Side-chain edits in a nanobody against a plasmid stabilization protein

The surface this nanobody covers has two adjoining parts: an exposed strand near the target's N-terminus, and a helical face rich in charged and polar side chains. The target is a plasmid stabilization protein from the Terrabacteria group. Every structure here, like every gain, loss or tie, is computed rather than measured.

Target sequence: MNSYEIIVTPDAEADLYEIKNYIAKTLLVSDVALNYIRVIRNEMEKLSYMADSIAPVAREPWHSRGVRKISAKNFYIYYRPDEVSGRVYVLNVIYAKRDQLKVLNKMNLYD

Starting nanobody: QWQLVESGGGLVQAGGSLRLSCTASGRDVSEASLGWYRQTAGNEREWVAYISRDGDPSYADSVKGRFTISRDNAKNTVYLQMNSLKPEDTAVYYCAAISREPQGGGLTIYYRSWGQGTPVTVSS

Numbering is sequential along each chain, with no antibody scheme. In the starting model, CDR3 pairs with the target strand through backbone hydrogen bonds, binder Thr108 to target Val8 and binder Tyr110 to target Ile6. CDR1, CDR2 and framework Trp47 meet the helical face at target Arg38, Asn42, Glu45 and Tyr49. Each round makes one edit to the parent sequence, meaning the best design so far, and is judged against it.

Round 1 tries G105W in CDR3, and predicted affinity decreases sharply. Gly105 only grazes target Pro10, and the tryptophan variant cannot be placed on the target with confidence. Glycine allows backbone angles that other residues resist, so the loop may need that freedom, or may lack room for a large ring.

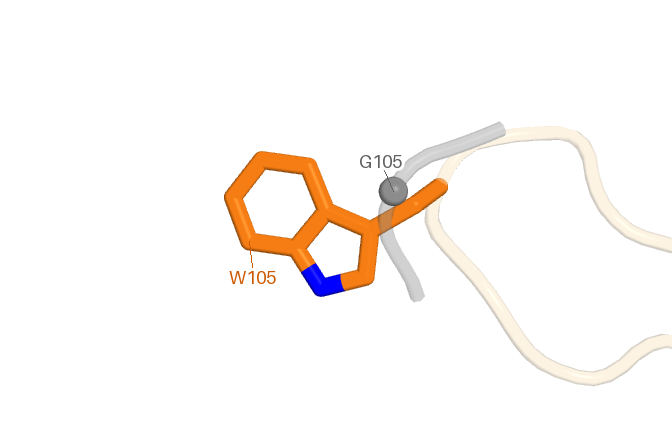
Close-up of G105W, with the old residue in gray and the new in orange; target residues, blue in these views, are too distant to appear here. Throughout, dashed lines are the polar contacts of just the one model drawn; some don't hold up in repeat predictions, and the text doesn't count them.

In round 2, R112I in CDR3 outperforms the parent sequence in silico by a wide margin. Arg112 lies against target Ser3 and hydrogen bonds to it and to the backbones of Tyr4 and Ser48, while isoleucine only brushes those residues and Glu5. Possibly the bonds do not repay the cost of drawing a long, charged side chain out of water. Ile112 is carried forward.

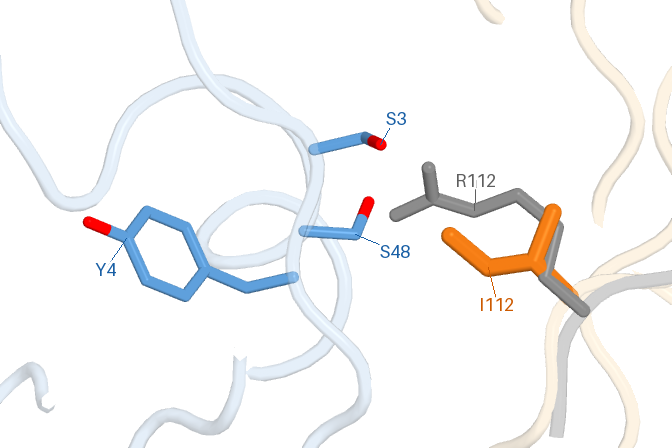
R112I beside target Ser3, Tyr4 and Ser48.

Round 3 brings I98A, also in CDR3, and a large decrease in predicted affinity. Ile98 makes only glancing contact with target Glu45 and Ser48, yet the alanine variant has no reliable docked arrangement. Such light contacts hardly explain the loss, so the isoleucine may be supporting the loop's own shape.

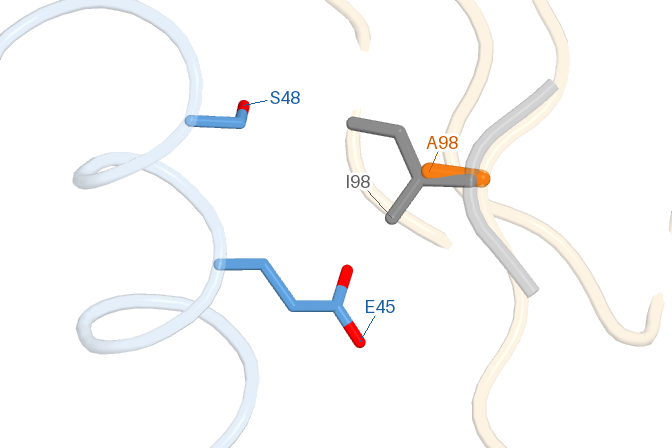
I98A laid onto the earlier design's pose, with target Glu45 and Ser48.

With R100E in round 4, the design underperforms badly in silico. Arg100 of CDR3 rests against target Arg41, putting two positive charges close together. Glutamate looks like the natural partner on paper, but no convincing complex emerges with it. The charges of one pair are evidently a poor guide here.

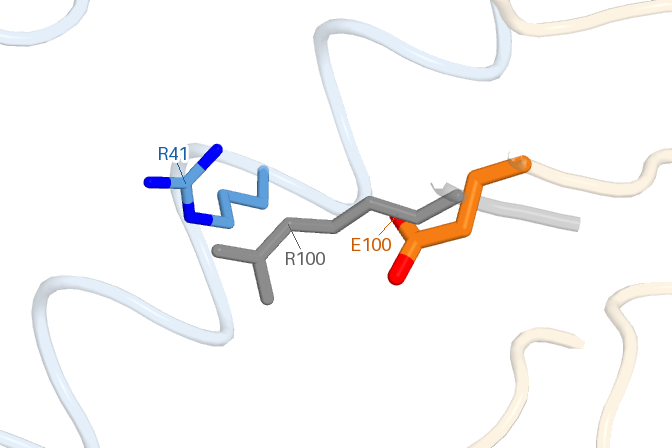
R100E next to target Arg41.

Round 5 tests T108N in CDR3, and predicted affinity decreases steeply. Thr108 pairs with the backbone of target Val8, sits against Val8 and Glu13, and hydrogen bonds to Glu13. With asparagine, the binding mode becomes uncertain. Threonine branches at its beta carbon and favors extended strands, whereas asparagine is a poor strand former, which may undermine the pairing.

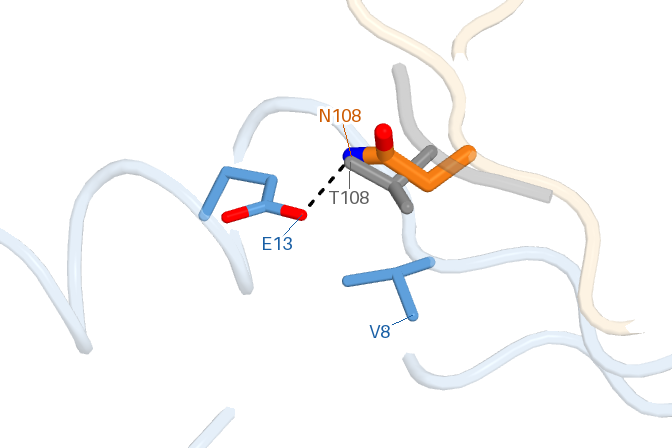
T108N with target Val8 and Glu13.

R100W, in round 6, underperforms the parent sequence in silico. Tryptophan keeps the contact with target Arg41 without the like-charge pairing, and binder Ile98 and Leu107 gain packing against target Glu45 and Pro10, respectively. These changes look favorable, so the contacts do not account for the loss.

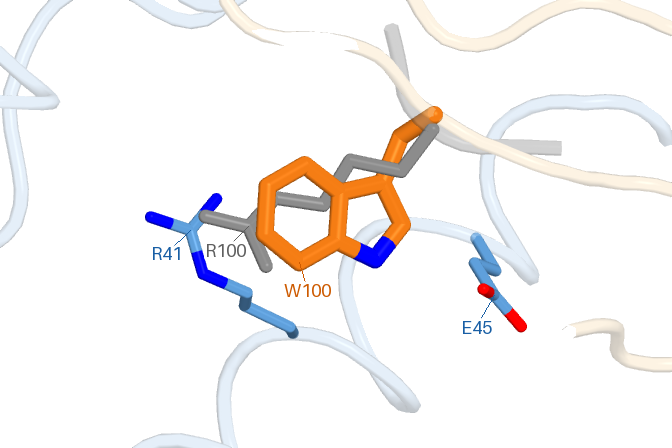
R100W near target Arg41 and Glu45.

Round 7 makes L107Y in CDR3, and predicted affinity increases. In the parent sequence, Leu107 covers target Ile7 and Thr9. Tyrosine covers both and extends over Pro10, while binder Ile98 settles against target Glu45. Aromatic rings often stack well on proline, and the broader surface plausibly suits this spot where strand gives way to helix. Tyr107 joins Ile112 in the parent sequence.

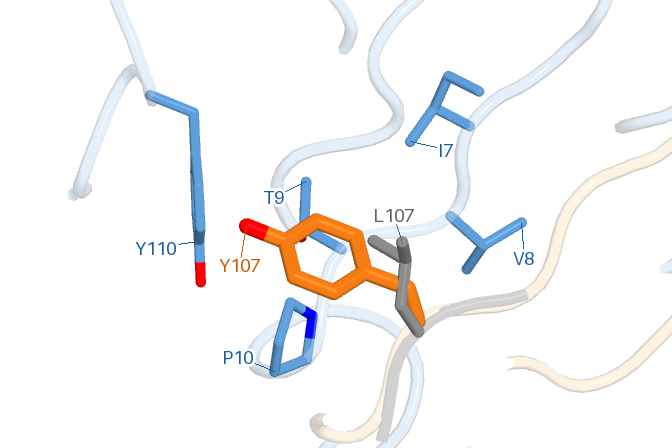
L107Y among the target's Ile7, Val8, Thr9, Pro10 and Tyr110.

Round 8 applies the reversion I112R, which greatly decreases predicted affinity. In place of isoleucine's light touches, arginine presses on target Ser3 and hydrogen bonds to the backbones of Ser3 and Tyr4. Binder Tyr107 and Ile109 gain some packing, while Thr108 loses its packing against target Glu13. Arginine has now trailed isoleucine in two backgrounds despite its hydrogen bonds, and Ile112 stays.

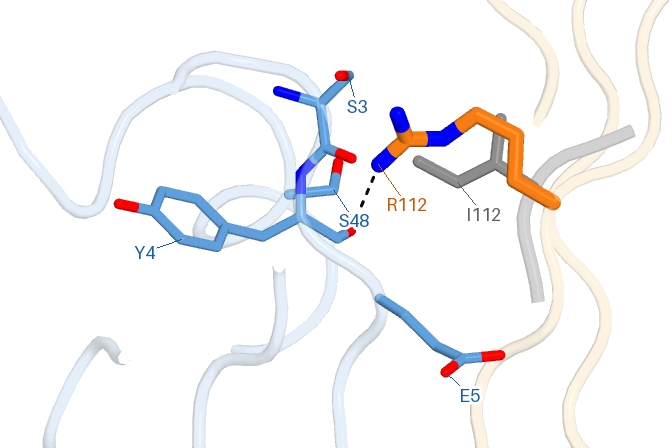
I112R alongside target Ser3, Tyr4, Glu5 and Ser48.

The CDR3 edit in round 9 is Y111K, and it outperforms the parent sequence in silico. Tyr111 scarcely reaches target Glu5, whereas lysine lies against it. Opposite charges probably help, although no salt bridge is modelled. Elsewhere, binder Arg53 and Ser58 gain hydrogen bonds to target Asn42 and Tyr49, and Ile112 closes on target Ser3, while binder Tyr50 and Ile98 lose contacts with target Glu45. The benefit may therefore be partly indirect. Lys111 is kept.

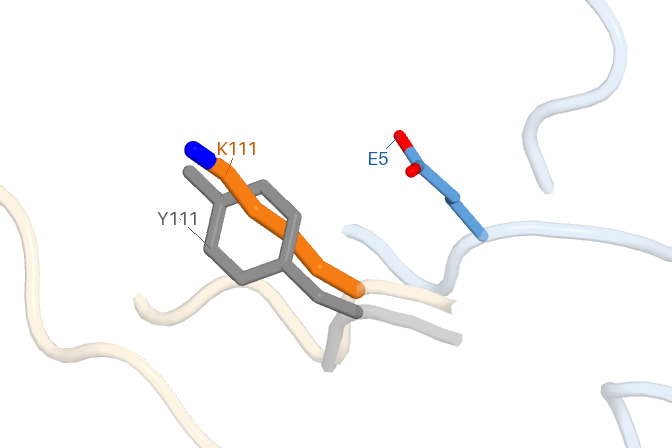
Y111K beside target Glu5.

Round 10 introduces R100Y, and predicted affinity decreases substantially. Tyrosine, like arginine, leans on target Arg41, but binder Tyr110 loses its hydrogen bond to that residue. Binder Ser58 and Ile112 also lose contacts, though Tyr50 and Ile98 regain theirs with target Glu45. Since glutamate, tryptophan and tyrosine all fall short, Arg100 may have a role in shaping the loop that its target contacts do not reveal.

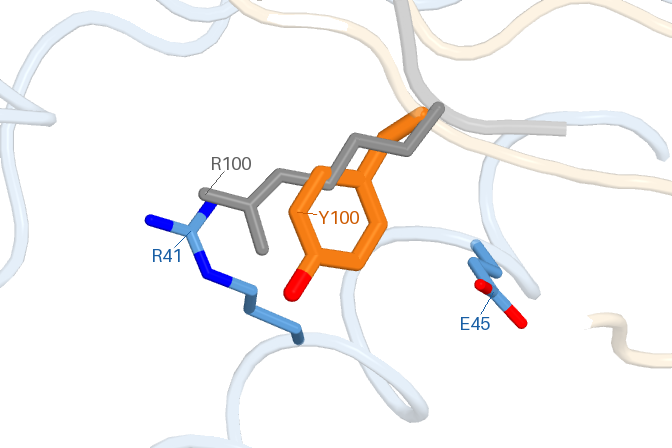
R100Y with target Arg41 and Glu45.

In round 11, K111D underperforms heavily in silico. Where lysine rests against target Glu5, aspartate sets one negative charge beside another, and the hydrogen bonds from binder Arg53 and Ser58 to target Asn42 and Tyr49 disappear. With lysine ahead of both neutral tyrosine and acidic aspartate, charge complementarity is a reasonable reading of this position.

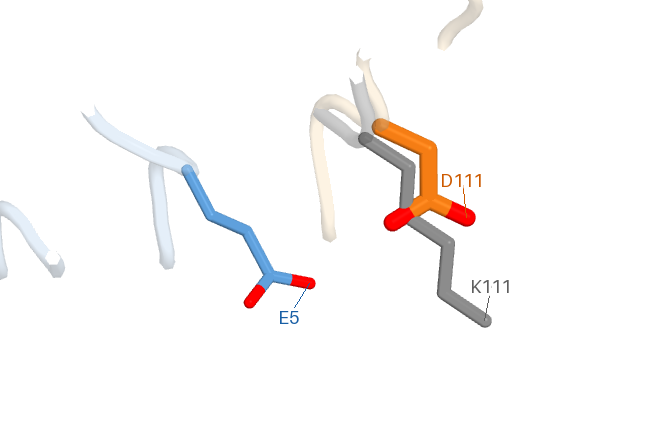
K111D next to target Glu5.

Round 12 moves to CDR1 with S33G, leaving predicted affinity about the same. Ser33 hydrogen bonds to target Glu45, and glycine makes no lasting contact. The bond seems dispensable, perhaps because Glu45 also has a salt bridge to binder Arg53. The parent sequence retains serine.

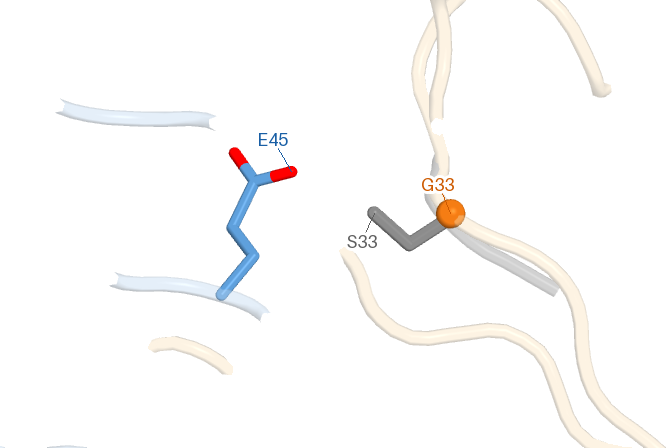
S33G near target Glu45.

T108V, in round 13, performs on a par with the parent sequence in silico. Valine keeps the backbone pairing and packing with target Val8, and touches Glu13 without threonine's hydrogen bond. Valine shares threonine's branched shape, while asparagine in round 5 shares its polarity, so shape appears to matter more than the hydroxyl. Thr108 remains.

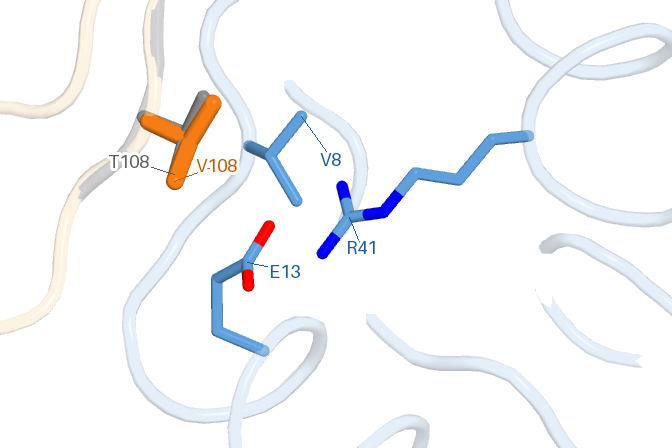
T108V with target Val8, Glu13 and Arg41.

Round 14 tries V29I in CDR1, and predicted affinity is essentially unchanged. Neither side chain holds a contact with the target, so the extra carbon presumably has little to act on. The edit is not carried forward.

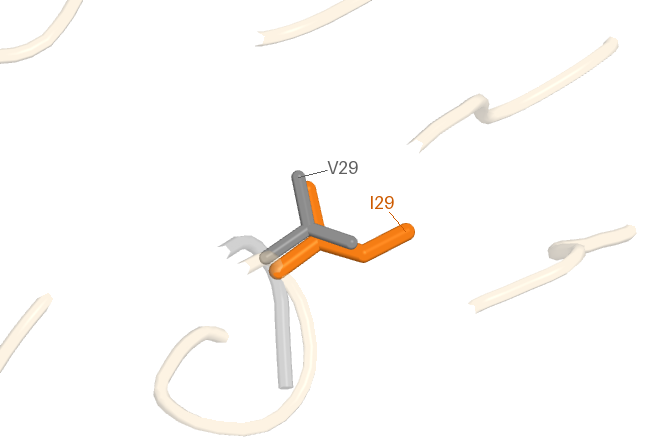
V29I, with no target residue near enough to be drawn.

For S58I in CDR2, round 15 returns a large decrease in predicted affinity. Serine's hydrogen bond to target Tyr49 gives way to isoleucine contact with target Lys46. The lost bond, the added bulk or both could be responsible, and this one substitution cannot separate them.

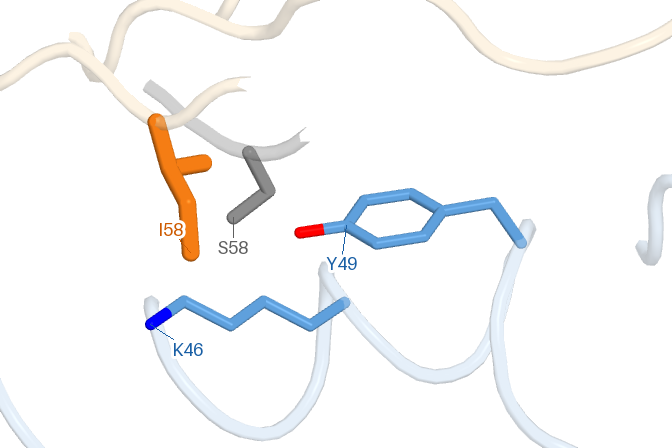
S58I beside target Lys46 and Tyr49.

Round 16 tests Y107R, which underperforms in silico. Arginine keeps the contact with target Pro10 and forms a salt bridge to the target's C-terminal Asp111, but gives up Ile7 and Thr9. Among other shifts, binder Thr108 loses its packing on target Val8. A salt bridge to a probably mobile chain end seems a poor trade for the ring's coverage.

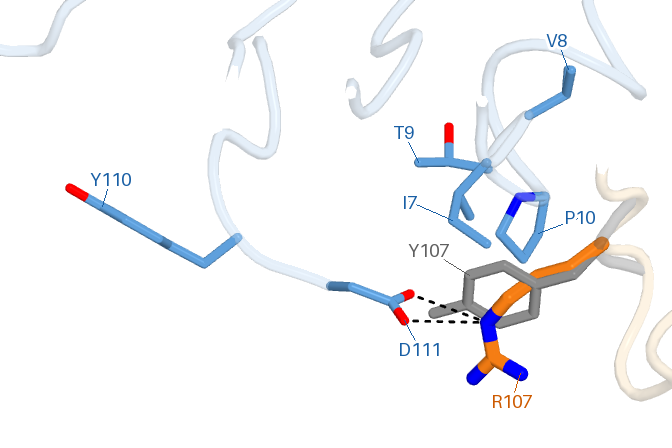
Y107R among the target's Ile7, Val8, Thr9, Pro10, Tyr110 and Asp111.

With I112A in round 17, predicted affinity decreases. In this parent sequence, Ile112 fits against target Ser3 and Tyr4, whereas alanine only skims Ser3. Binder Lys111 also loses its contact with target Glu5, which Ile109 picks up. This suggests that isoleucine contributes useful nonpolar bulk, beyond simply lacking arginine's charge.

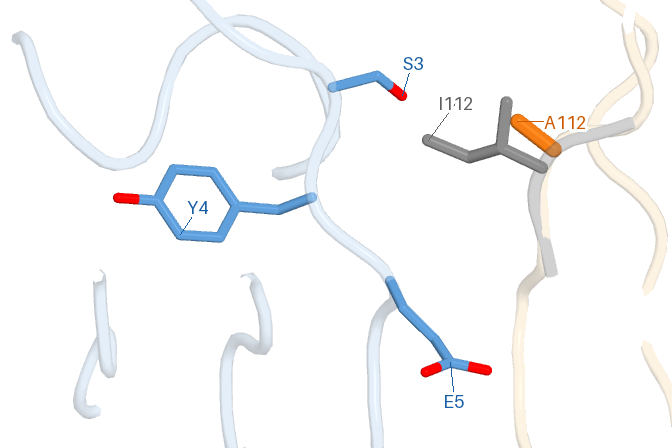
I112A near target Ser3, Tyr4 and Glu5.

The best design of the series is the one from round 9, carrying L107Y, Y111K and R112I. It far outperforms the starting nanobody in silico, and its interface is modelled with confidence.

Final nanobody: QWQLVESGGGLVQAGGSLRLSCTASGRDVSEASLGWYRQTAGNEREWVAYISRDGDPSYADSVKGRFTISRDNAKNTVYLQMNSLKPEDTAVYYCAAISREPQGGGYTIYKISWGQGTPVTVSS

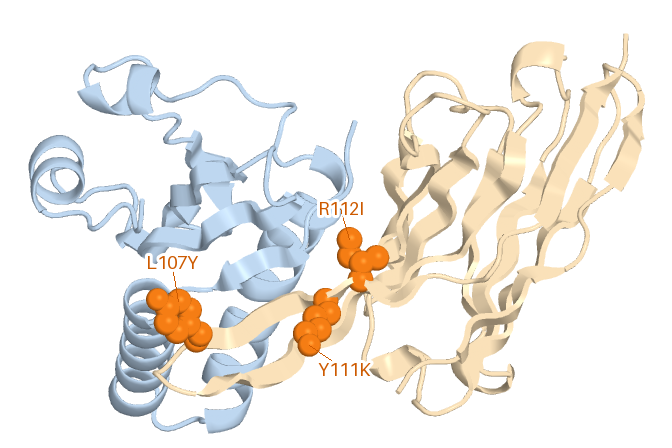
The whole final complex, with the target pale blue, the binder pale orange and the side chains that differ from the start as orange spheres.

Against this target, the predictions favor a CDR3 that runs along the N-terminal strand, with binder positions 108 and 110 pairing to the backbones of target Val8 and Ile6. Along that stretch they prefer tyrosine at 107 over target Ile7, Thr9 and Pro10, a beta-branched threonine or valine at 108, lysine at 111 beside target Glu5, and isoleucine at 112 against target Ser3 and Tyr4.

On the helical face, they favor binder Arg100 against target Arg41, despite the shared charge, and a small polar serine at 58 facing target Tyr49. Binder Trp47 and Tyr50 also cover Tyr49, while binder Arg53 and Asp54 form salt bridges to target Glu45 and Arg38, although no edit tests those four residues. Binder positions 29 and 33 tolerate the small changes tried.

The predictions argue against bulk at Gly105, trimming Ile98 or Ile112 to alanine, asparagine at 108, isoleucine at 58, an acid at 100 or 111, and an aromatic ring at 100. They also disfavor arginine at 107 or 112, even though it adds a salt bridge or hydrogen bonds there.